The starting design is a 64-residue minibinder with three helices, set against a Fido domain-containing protein from the Terrabacteria group.

Target sequence: MIVYLDEDDLVAAATAFLGHPPAVRDFGLLSSALARPAASMYGVEAYPALDEKAAALLLSVTKNHALIDGNKRLGWVAVRLFYALNGVRLVMPQDTAYALVVGVAAGEIDDVETVARRLAEHVVRRES

Starting binder: METPRERFRRLERKILRASPGITVREVRRSLVEAAVIFGDPPYDFRDNGPAAQFRALEEFLERQ

Modelled complex:
Amino acid sequence: MIVYLDEDDLVAAATAFLGHPPAVRDFGLLSSALARPAASMYGVEAYPALDEKAAALLLSVTKNHALIDGNKRLGWVAVRLFYALNGVRLVMPQDTAYALVVGVAAGEIDDVETVARRLAEHVVRRES
Amino acid sequence: METPRERFRRLERKILRASPGITVREVRRSLVEAAVIFGDPPYDFRDNGPAAQFRALEEFLERQ
């Protein structure tokens, strides 16, 4: 069973990395981003795999622009916390994470399957 | 009235309950990584690494 983030979770995370409560431009956009990973049509999940759910979350949090400031940071944190909620560690090199999130924000990477593959390459469950 | 510290601790507890193998340090690392990777403006400081960011996060949580 997949465990999902909620609005309180994202507000708490943003408050911590900003050092103050986030300025939320549109709570509807935040709710929309949070609902995306569990989206279904006619009882069939749009994103059945964990990495696809994480990718959908990254794309929608980063691109929906619900906050005045910190949307890229929130997108990355959200994905990390989502994996942690589900017992998975995401260990991605800093330059790779930067390129992924910036590419998503710029619209250069905009499909769930590409993002999911990039994330899956860095999911770690093995000893080093 | 819930403080930012209490709200963040609730998020930590939610994660630790769902995934007992995850530590508090790992949860906080995700926030520290976001600050290091995506700080705005881009960081060009000698001491903006994970240790400095952990201290800043802990200071924020203690001041609330």

Every structure and outcome here is computed, and none has been confirmed by experiment.

The binder's first helix lies along the target's D8 to A16 and reaches its A84 and L85, with binder R10 and K14 forming salt bridges to target aspartates. A loop passes target R89, and the second helix runs by target R80 toward W76 and Y98. The third helix rests near target A16. This design is the first incumbent, the best so far, on which a variant is built and against which it is judged.

## F38Y

Does predicted binding get worse or better with the F38Y variant? Worse, most likely.

F38, on the binder's second helix, sits among target R73, W76, Y98 and V101. Tyrosine keeps those contacts and adds hydrogen bonds to the target backbone at A97 and Y98, so the contacts alone do not explain the loss. Perhaps taking the hydroxyl out of water costs more than the bonds repay. F38 stays.

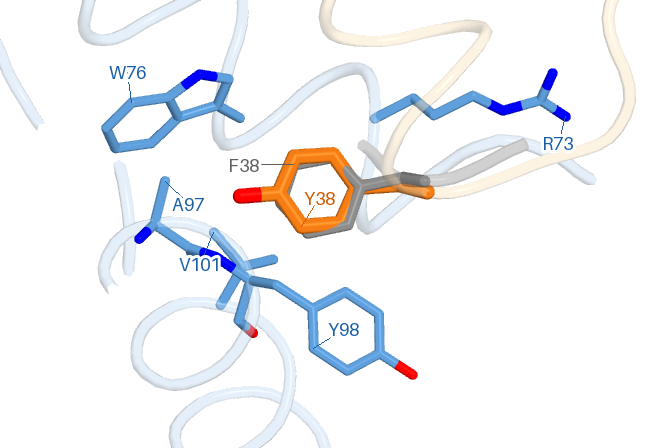
F38Y, with the old side chain in gray, the new one in orange, and target R73, W76, A97, Y98 and V101 in blue. The close-ups each come from a single predicted structure, whose polar contacts are dashed; some don't hold up in repeat predictions, and the text doesn't count them.

## L11Q, R29V and V36A

Would ordering L11Q, R29V and V36A together give a better binder than the incumbent? No, it is predicted to be far worse.

In the incumbent, L11 lies against target D9, R29 is near the like-charged target R80, and V36 grazes target Q94. The variant cannot be placed reliably on the target and is dropped. A polar amide at position 11 may spoil the first helix's fit, but the three changes cannot be separated here.

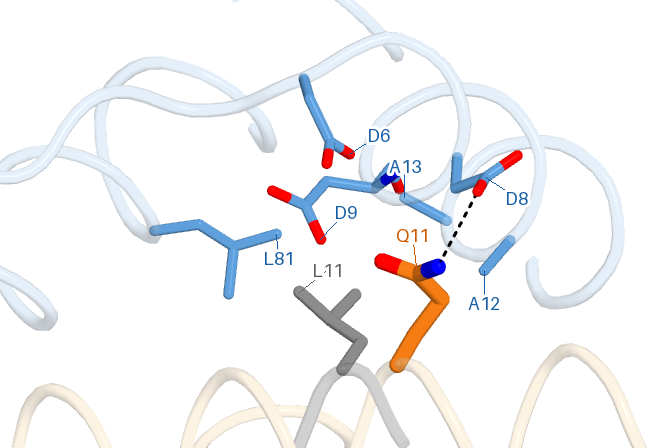
L11Q with target D6, D8, D9, A12, A13 and L81.

## E26D, L31I and L57H

Is binding worse or better with E26D, L31I and L57H? Neither; predicted binding is essentially unchanged.

The shorter D26 keeps the salt bridge to target R89. I31 retains leucine's contacts with target A13, A16 and V77 and adds F17, while H57 still covers target A16. Elsewhere, binder I22 reaches target A84 and binder E33 gains a hydrogen bond to target W76. Each replacement seems to do its predecessor's job, though opposing effects could cancel. The incumbent stays.

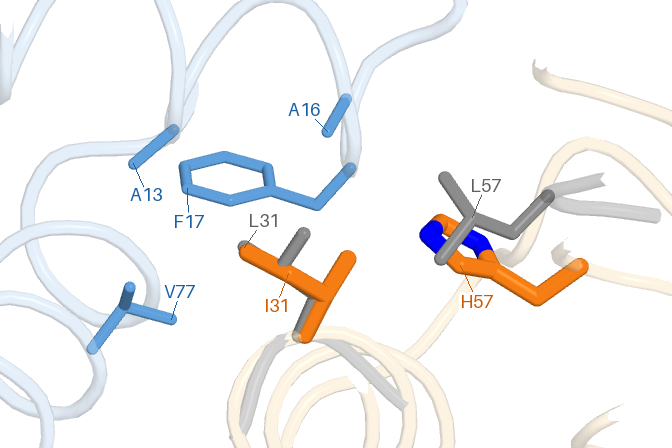
L31I and L57H with target A13, A16, F17 and V77.

## L11H

If the binder carried L11H, would its binding get stronger? No, it is expected to weaken sharply instead.

Leucine rests against target D9, whereas with histidine the binder has no dependable placement. This lone change shows that position 11 is sensitive. A rigid, polar ring probably fits badly where an aliphatic chain lies against the target helix. L11 is retained.

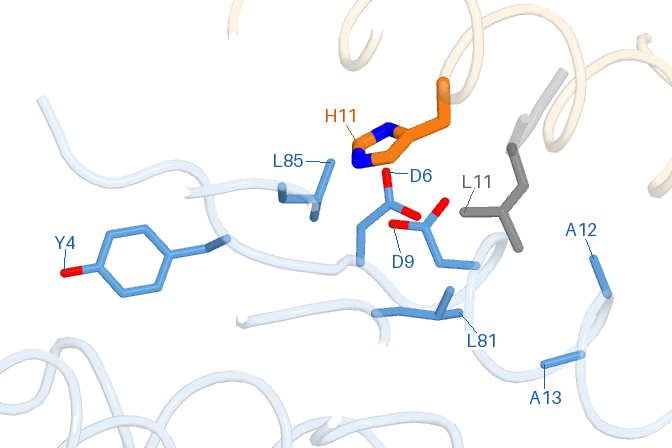
L11H with target Y4, D6, D9, A12, A13, L81 and L85.

## F38N

The F38N variant and the incumbent bind about equally: true or false? False; the variant is predicted to bind far worse.

The small, polar asparagine replaces the ring that meets target R73, W76, Y98 and V101, and the modelled complex becomes too uncertain to read. Together with the tyrosine result, this suggests a site that prefers a large, wholly nonpolar side chain. The change is discarded.

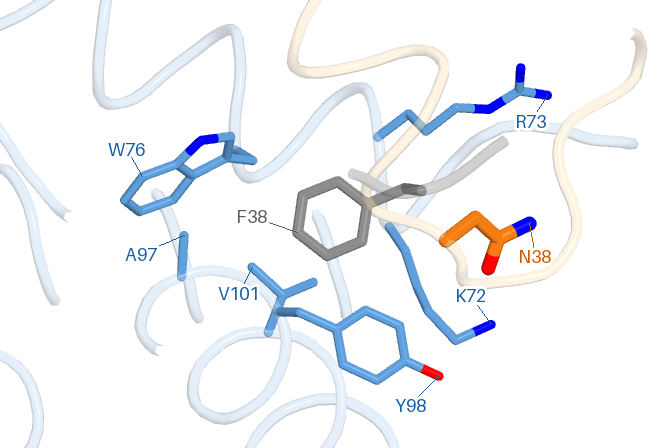
F38N with target K72, R73, W76, A97, Y98 and V101.

## I22F

Can you tell whether binding gets worse or better with I22F? Better, according to the prediction.

I22, in the loop after the binder's first helix, touches only target R89. Phenylalanine keeps that contact and spreads across target A84, G87 and V88. Its broad ring plausibly covers a helix end and adjoining loop that isoleucine cannot span. This variant becomes the incumbent.

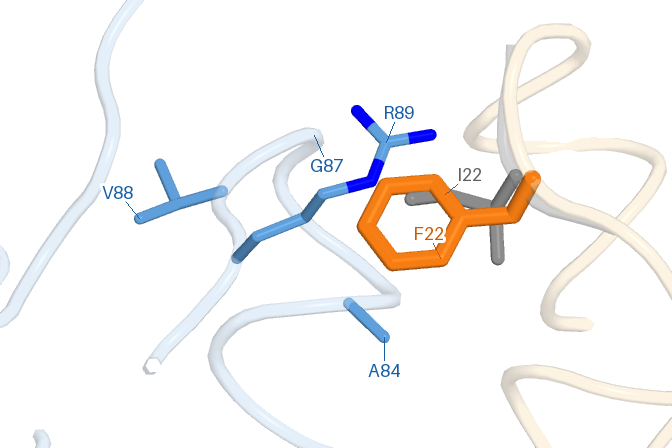
I22F with target A84, G87, V88 and R89.

## L57T

Would L57T give a better binder than the one in hand? No, a worse one is predicted.

L57, on the third helix, covers target A16, but threonine makes no lasting target contact. Binder F60 also loses target T15, and binder S30 loses a hydrogen bond to target R80, although binder E33 gains one to target W76. Threonine may be too short to hold this helix against the target, and L57 stays.

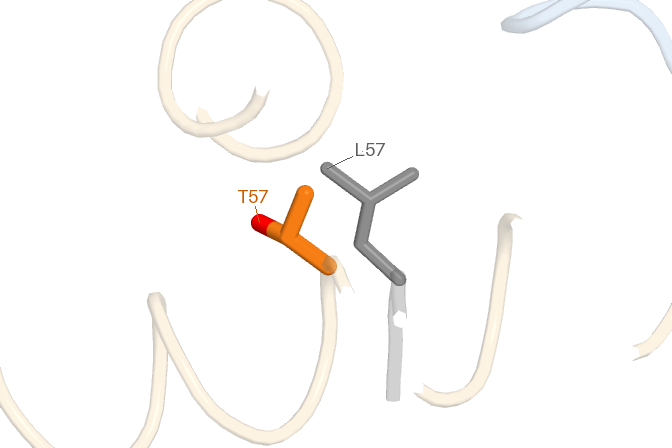
L57T, with the old binder laid onto the new pose and no target residue close enough to draw.

## A18V

Is binding worse or better with A18V? Worse, as modelled.

Both side chains touch target L85 from the end of the first helix. Binder F8 gains a contact with target A12, while binder S30 loses its hydrogen bond to target R80. The local contact offers no explanation, but valine is bulkier and less suited to helices, so it may shift the binder. A18 stays.

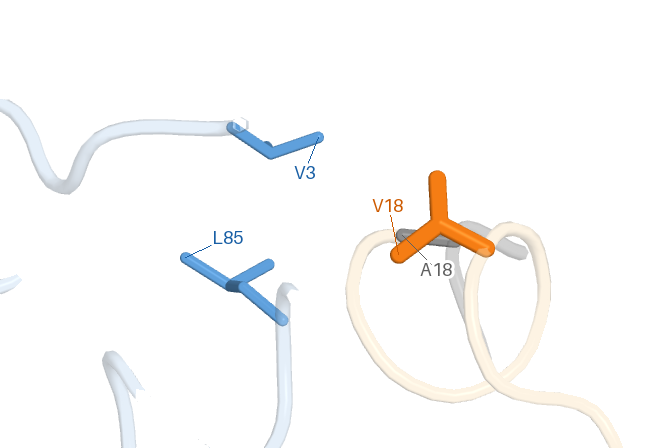
A18V with target V3 and L85.

## R10H, S19L and I37V

If the binder carried R10H, S19L and I37V, would it bind more strongly? No, its predicted binding would weaken greatly.

In the incumbent, R10 forms a salt bridge with target D8, S19 hydrogen-bonds to the backbone of target A84 and G87, and I37 meets target Q94 and Y98. Histidine is mostly uncharged, leucine has no hydroxyl and valine has less reach. Any of these could matter, and the variant yields no trustworthy arrangement to inspect. None is kept.

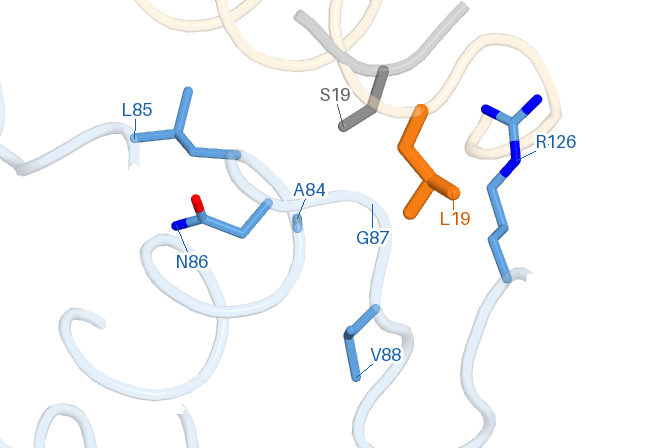
S19L with target A84, L85, N86, G87, V88 and R126.

## S30I

The S30I variant and the incumbent bind about equally: true or false? False; the variant is predicted to bind better.

S30, on the second helix, touches target R80 and hydrogen-bonds to it. Isoleucine gives up that bond but lies against target V77, R80 and L81, while binder I15 and L31 lose target L81 and V77, respectively. Filling this largely hydrophobic patch appears to be worth more than the polar bond. S30I joins I22F in the incumbent.

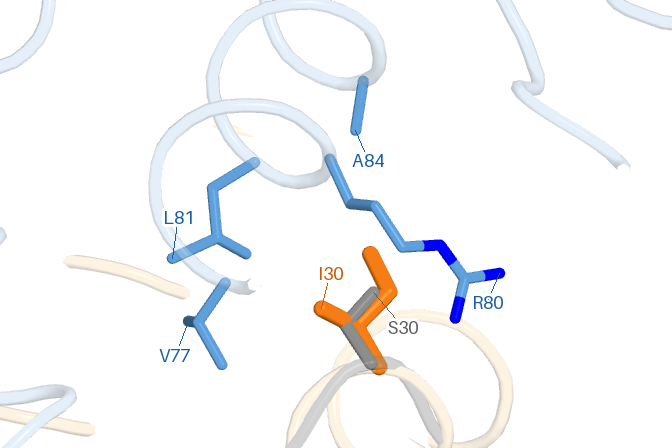
S30I with target V77, R80, L81 and A84.

## F60W

Does predicted binding get worse or better with F60W? Most likely neither.

On the third helix, either ring meets target T15, A16 and G19. Tryptophan adds a hydrogen bond to the backbone of target G19, but binder P4 loses touch with target T15. The gain and loss may offset each other, and F60 remains.

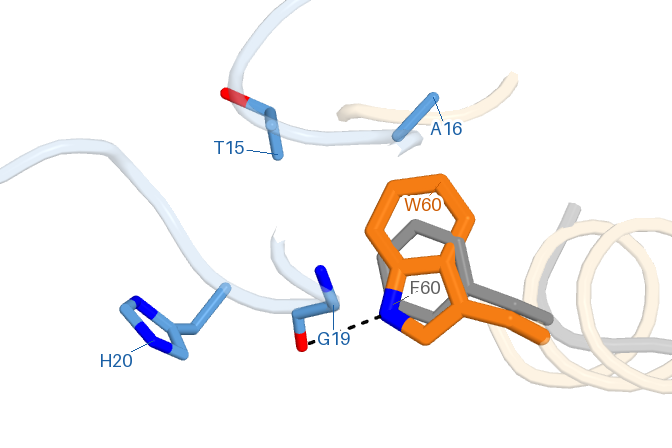
F60W with target T15, A16, G19 and H20.

## R29L

Would ordering R29L give a better binder? No, an equivalent one is expected.

R29, on the second helix, only brushes target R80 in the incumbent, and leucine makes no consistent target contact. Removing a like charge can help, but there is probably little repulsion here to relieve. R29 stays.

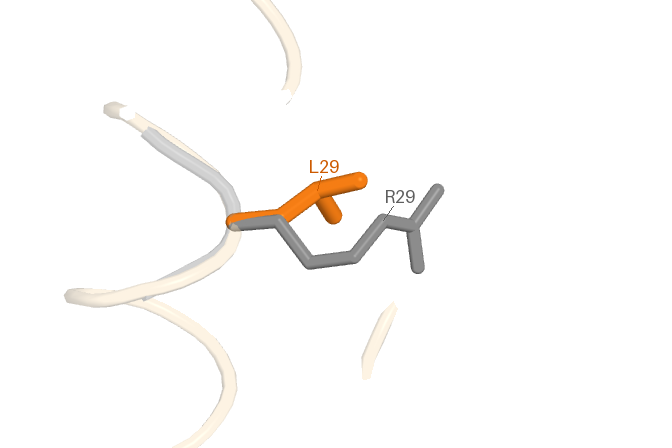
R29L, with no target residue near enough to draw.

## I15V

Is binding worse or better with I15V? Neither; computed binding is about the same.

Valine is one carbon smaller than isoleucine, yet it still reaches target A84 and L85 from the first helix. The extra carbon apparently adds little in this incumbent. With nothing gained, I15 is kept.

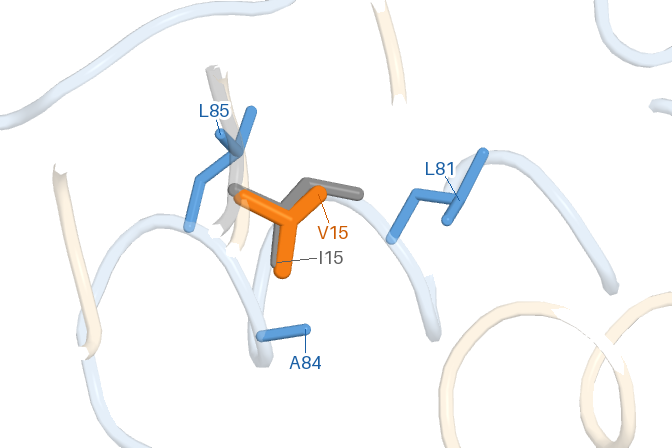
I15V with target L81, A84 and L85.

## L11M

If the binder carried L11M, would its binding get stronger? No, it is predicted to stay about the same.

Leucine touches target D9 and A13, and methionine touches D9 and A12. Binder L31 picks up target A13, while binder K14 loses its packing against target D9. Methionine's flexible, nonpolar chain may explain why it is tolerated when the variants with histidine or glutamine fare so badly. The incumbent keeps L11.

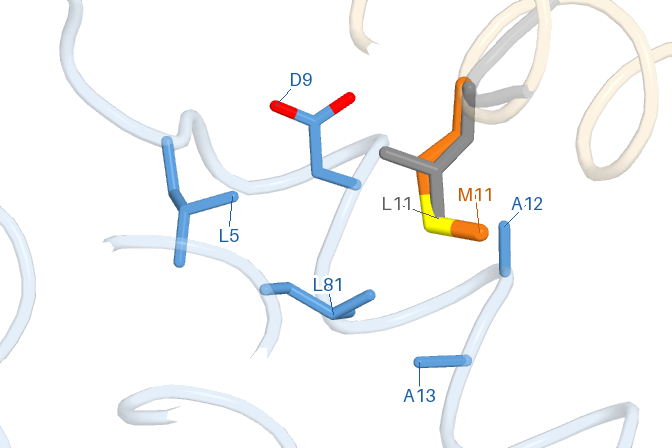
L11M with target L5, D9, A12, A13 and L81.

## F22Y

The F22Y variant and the incumbent bind about equally: true or false? True, as far as the prediction goes.

Tyrosine keeps the contacts with target A84, V88 and R89, loses G87, and hydrogen-bonds to the backbone of V88. Binder S19 loses a hydrogen bond to the backbone of target L85, and binder A34 parts from target R73. The ring seems to be what matters, with no net benefit from the hydroxyl. F22 stays.

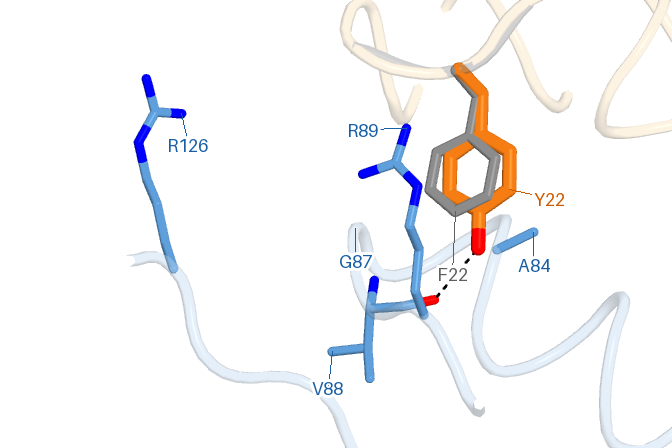
F22Y with target A84, G87, V88, R89 and R126.

## E26D, E33D and D40G

Can you tell whether predicted binding gets worse or better with E26D, E33D and D40G? Better, most likely.

On the second helix, the shorter D26 and D33 preserve the salt bridges to target R89 and R80, respectively. In the following loop, the backbone of D40 hydrogen-bonds to target R73, whereas G40 hardly meets it.

These contacts do not explain the gain. Shorter acids may lose less freedom on pairing, and glycine may relax the loop or help by removing a charge that lies near target D69 in the starting design. No single change can take the credit, and all three enter the incumbent.

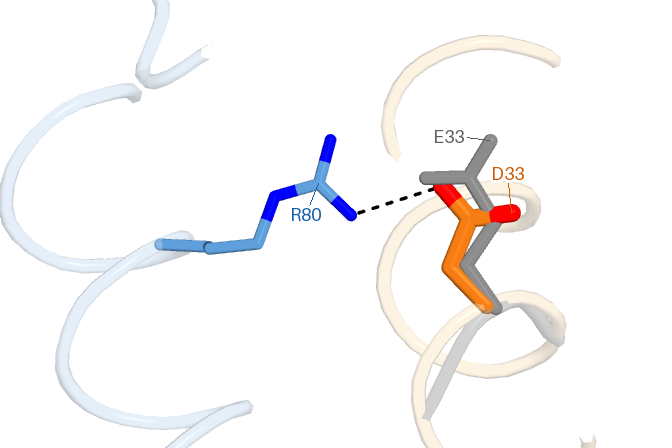
E33D with target R80.

## Y43E

Would Y43E give a better binder than the incumbent? No, the prediction is for an equivalent one.

Neither tyrosine nor glutamate at this binder loop position keeps contact with the target, which probably explains why so different a side chain matters so little. Y43 stays.

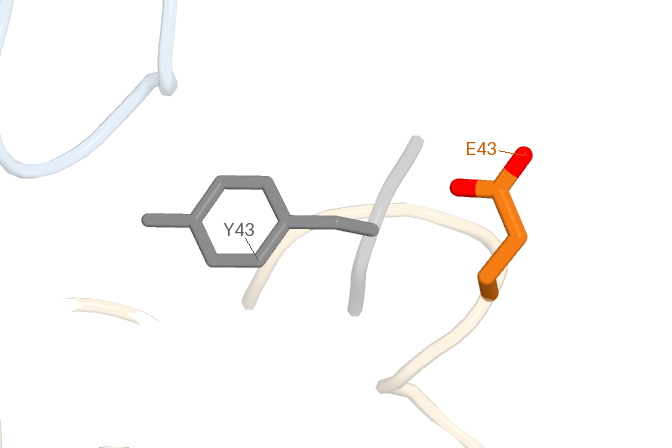
Y43E, with the old binder laid onto the new pose and no target residue close enough to draw.

## What the target favors

The best design carries I22F, E26D, S30I, E33D and D40G. It is predicted to bind far better than the start, with a confidently modelled interface.

Final binder: METPRERFRRLERKILRASPGFTVRDVRRILVDAAVIFGGPPYDFRDNGPAAQFRALEEFLERQ

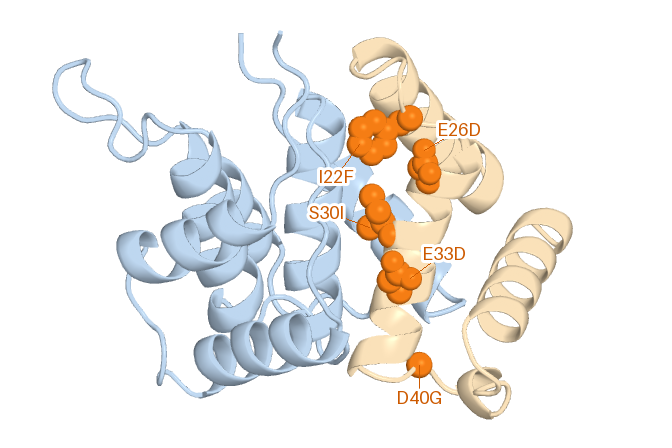
The whole final complex, with the target in pale blue, the binder in pale orange and the side chains that differ from the start as orange spheres.

The predictions favor nonpolar side chains fitted to each site. On the binder, that means phenylalanine at 38 against target W76 and Y98, an aromatic ring at 22 over target A84, V88 and R89, and isoleucine at 30 against target V77, R80 and L81. Binder position 11 suits leucine or methionine, 18 suits alanine, and 57 appears to need enough reach to cover target A16.

Around these, the favored design pairs binder R10 and K14 with target aspartates, bonds binder S19 to the target backbone, and sets acids at 26 and 33 against target R89 and R80. Aspartates at those two positions are favored as a set with glycine at 40. Binder positions 15, 29, 43 and 60 tolerate the single changes tried without improving.

The predictions argue against histidine, and possibly other polar residues, at 11, tyrosine or asparagine at 38, valine at 18, threonine at 57, and the combination of R10H, S19L and I37V. An added hydrogen bond to the target backbone brings no predicted gain at 22, 38 or 60, whereas both single changes that help cover more of the target with a nonpolar side chain.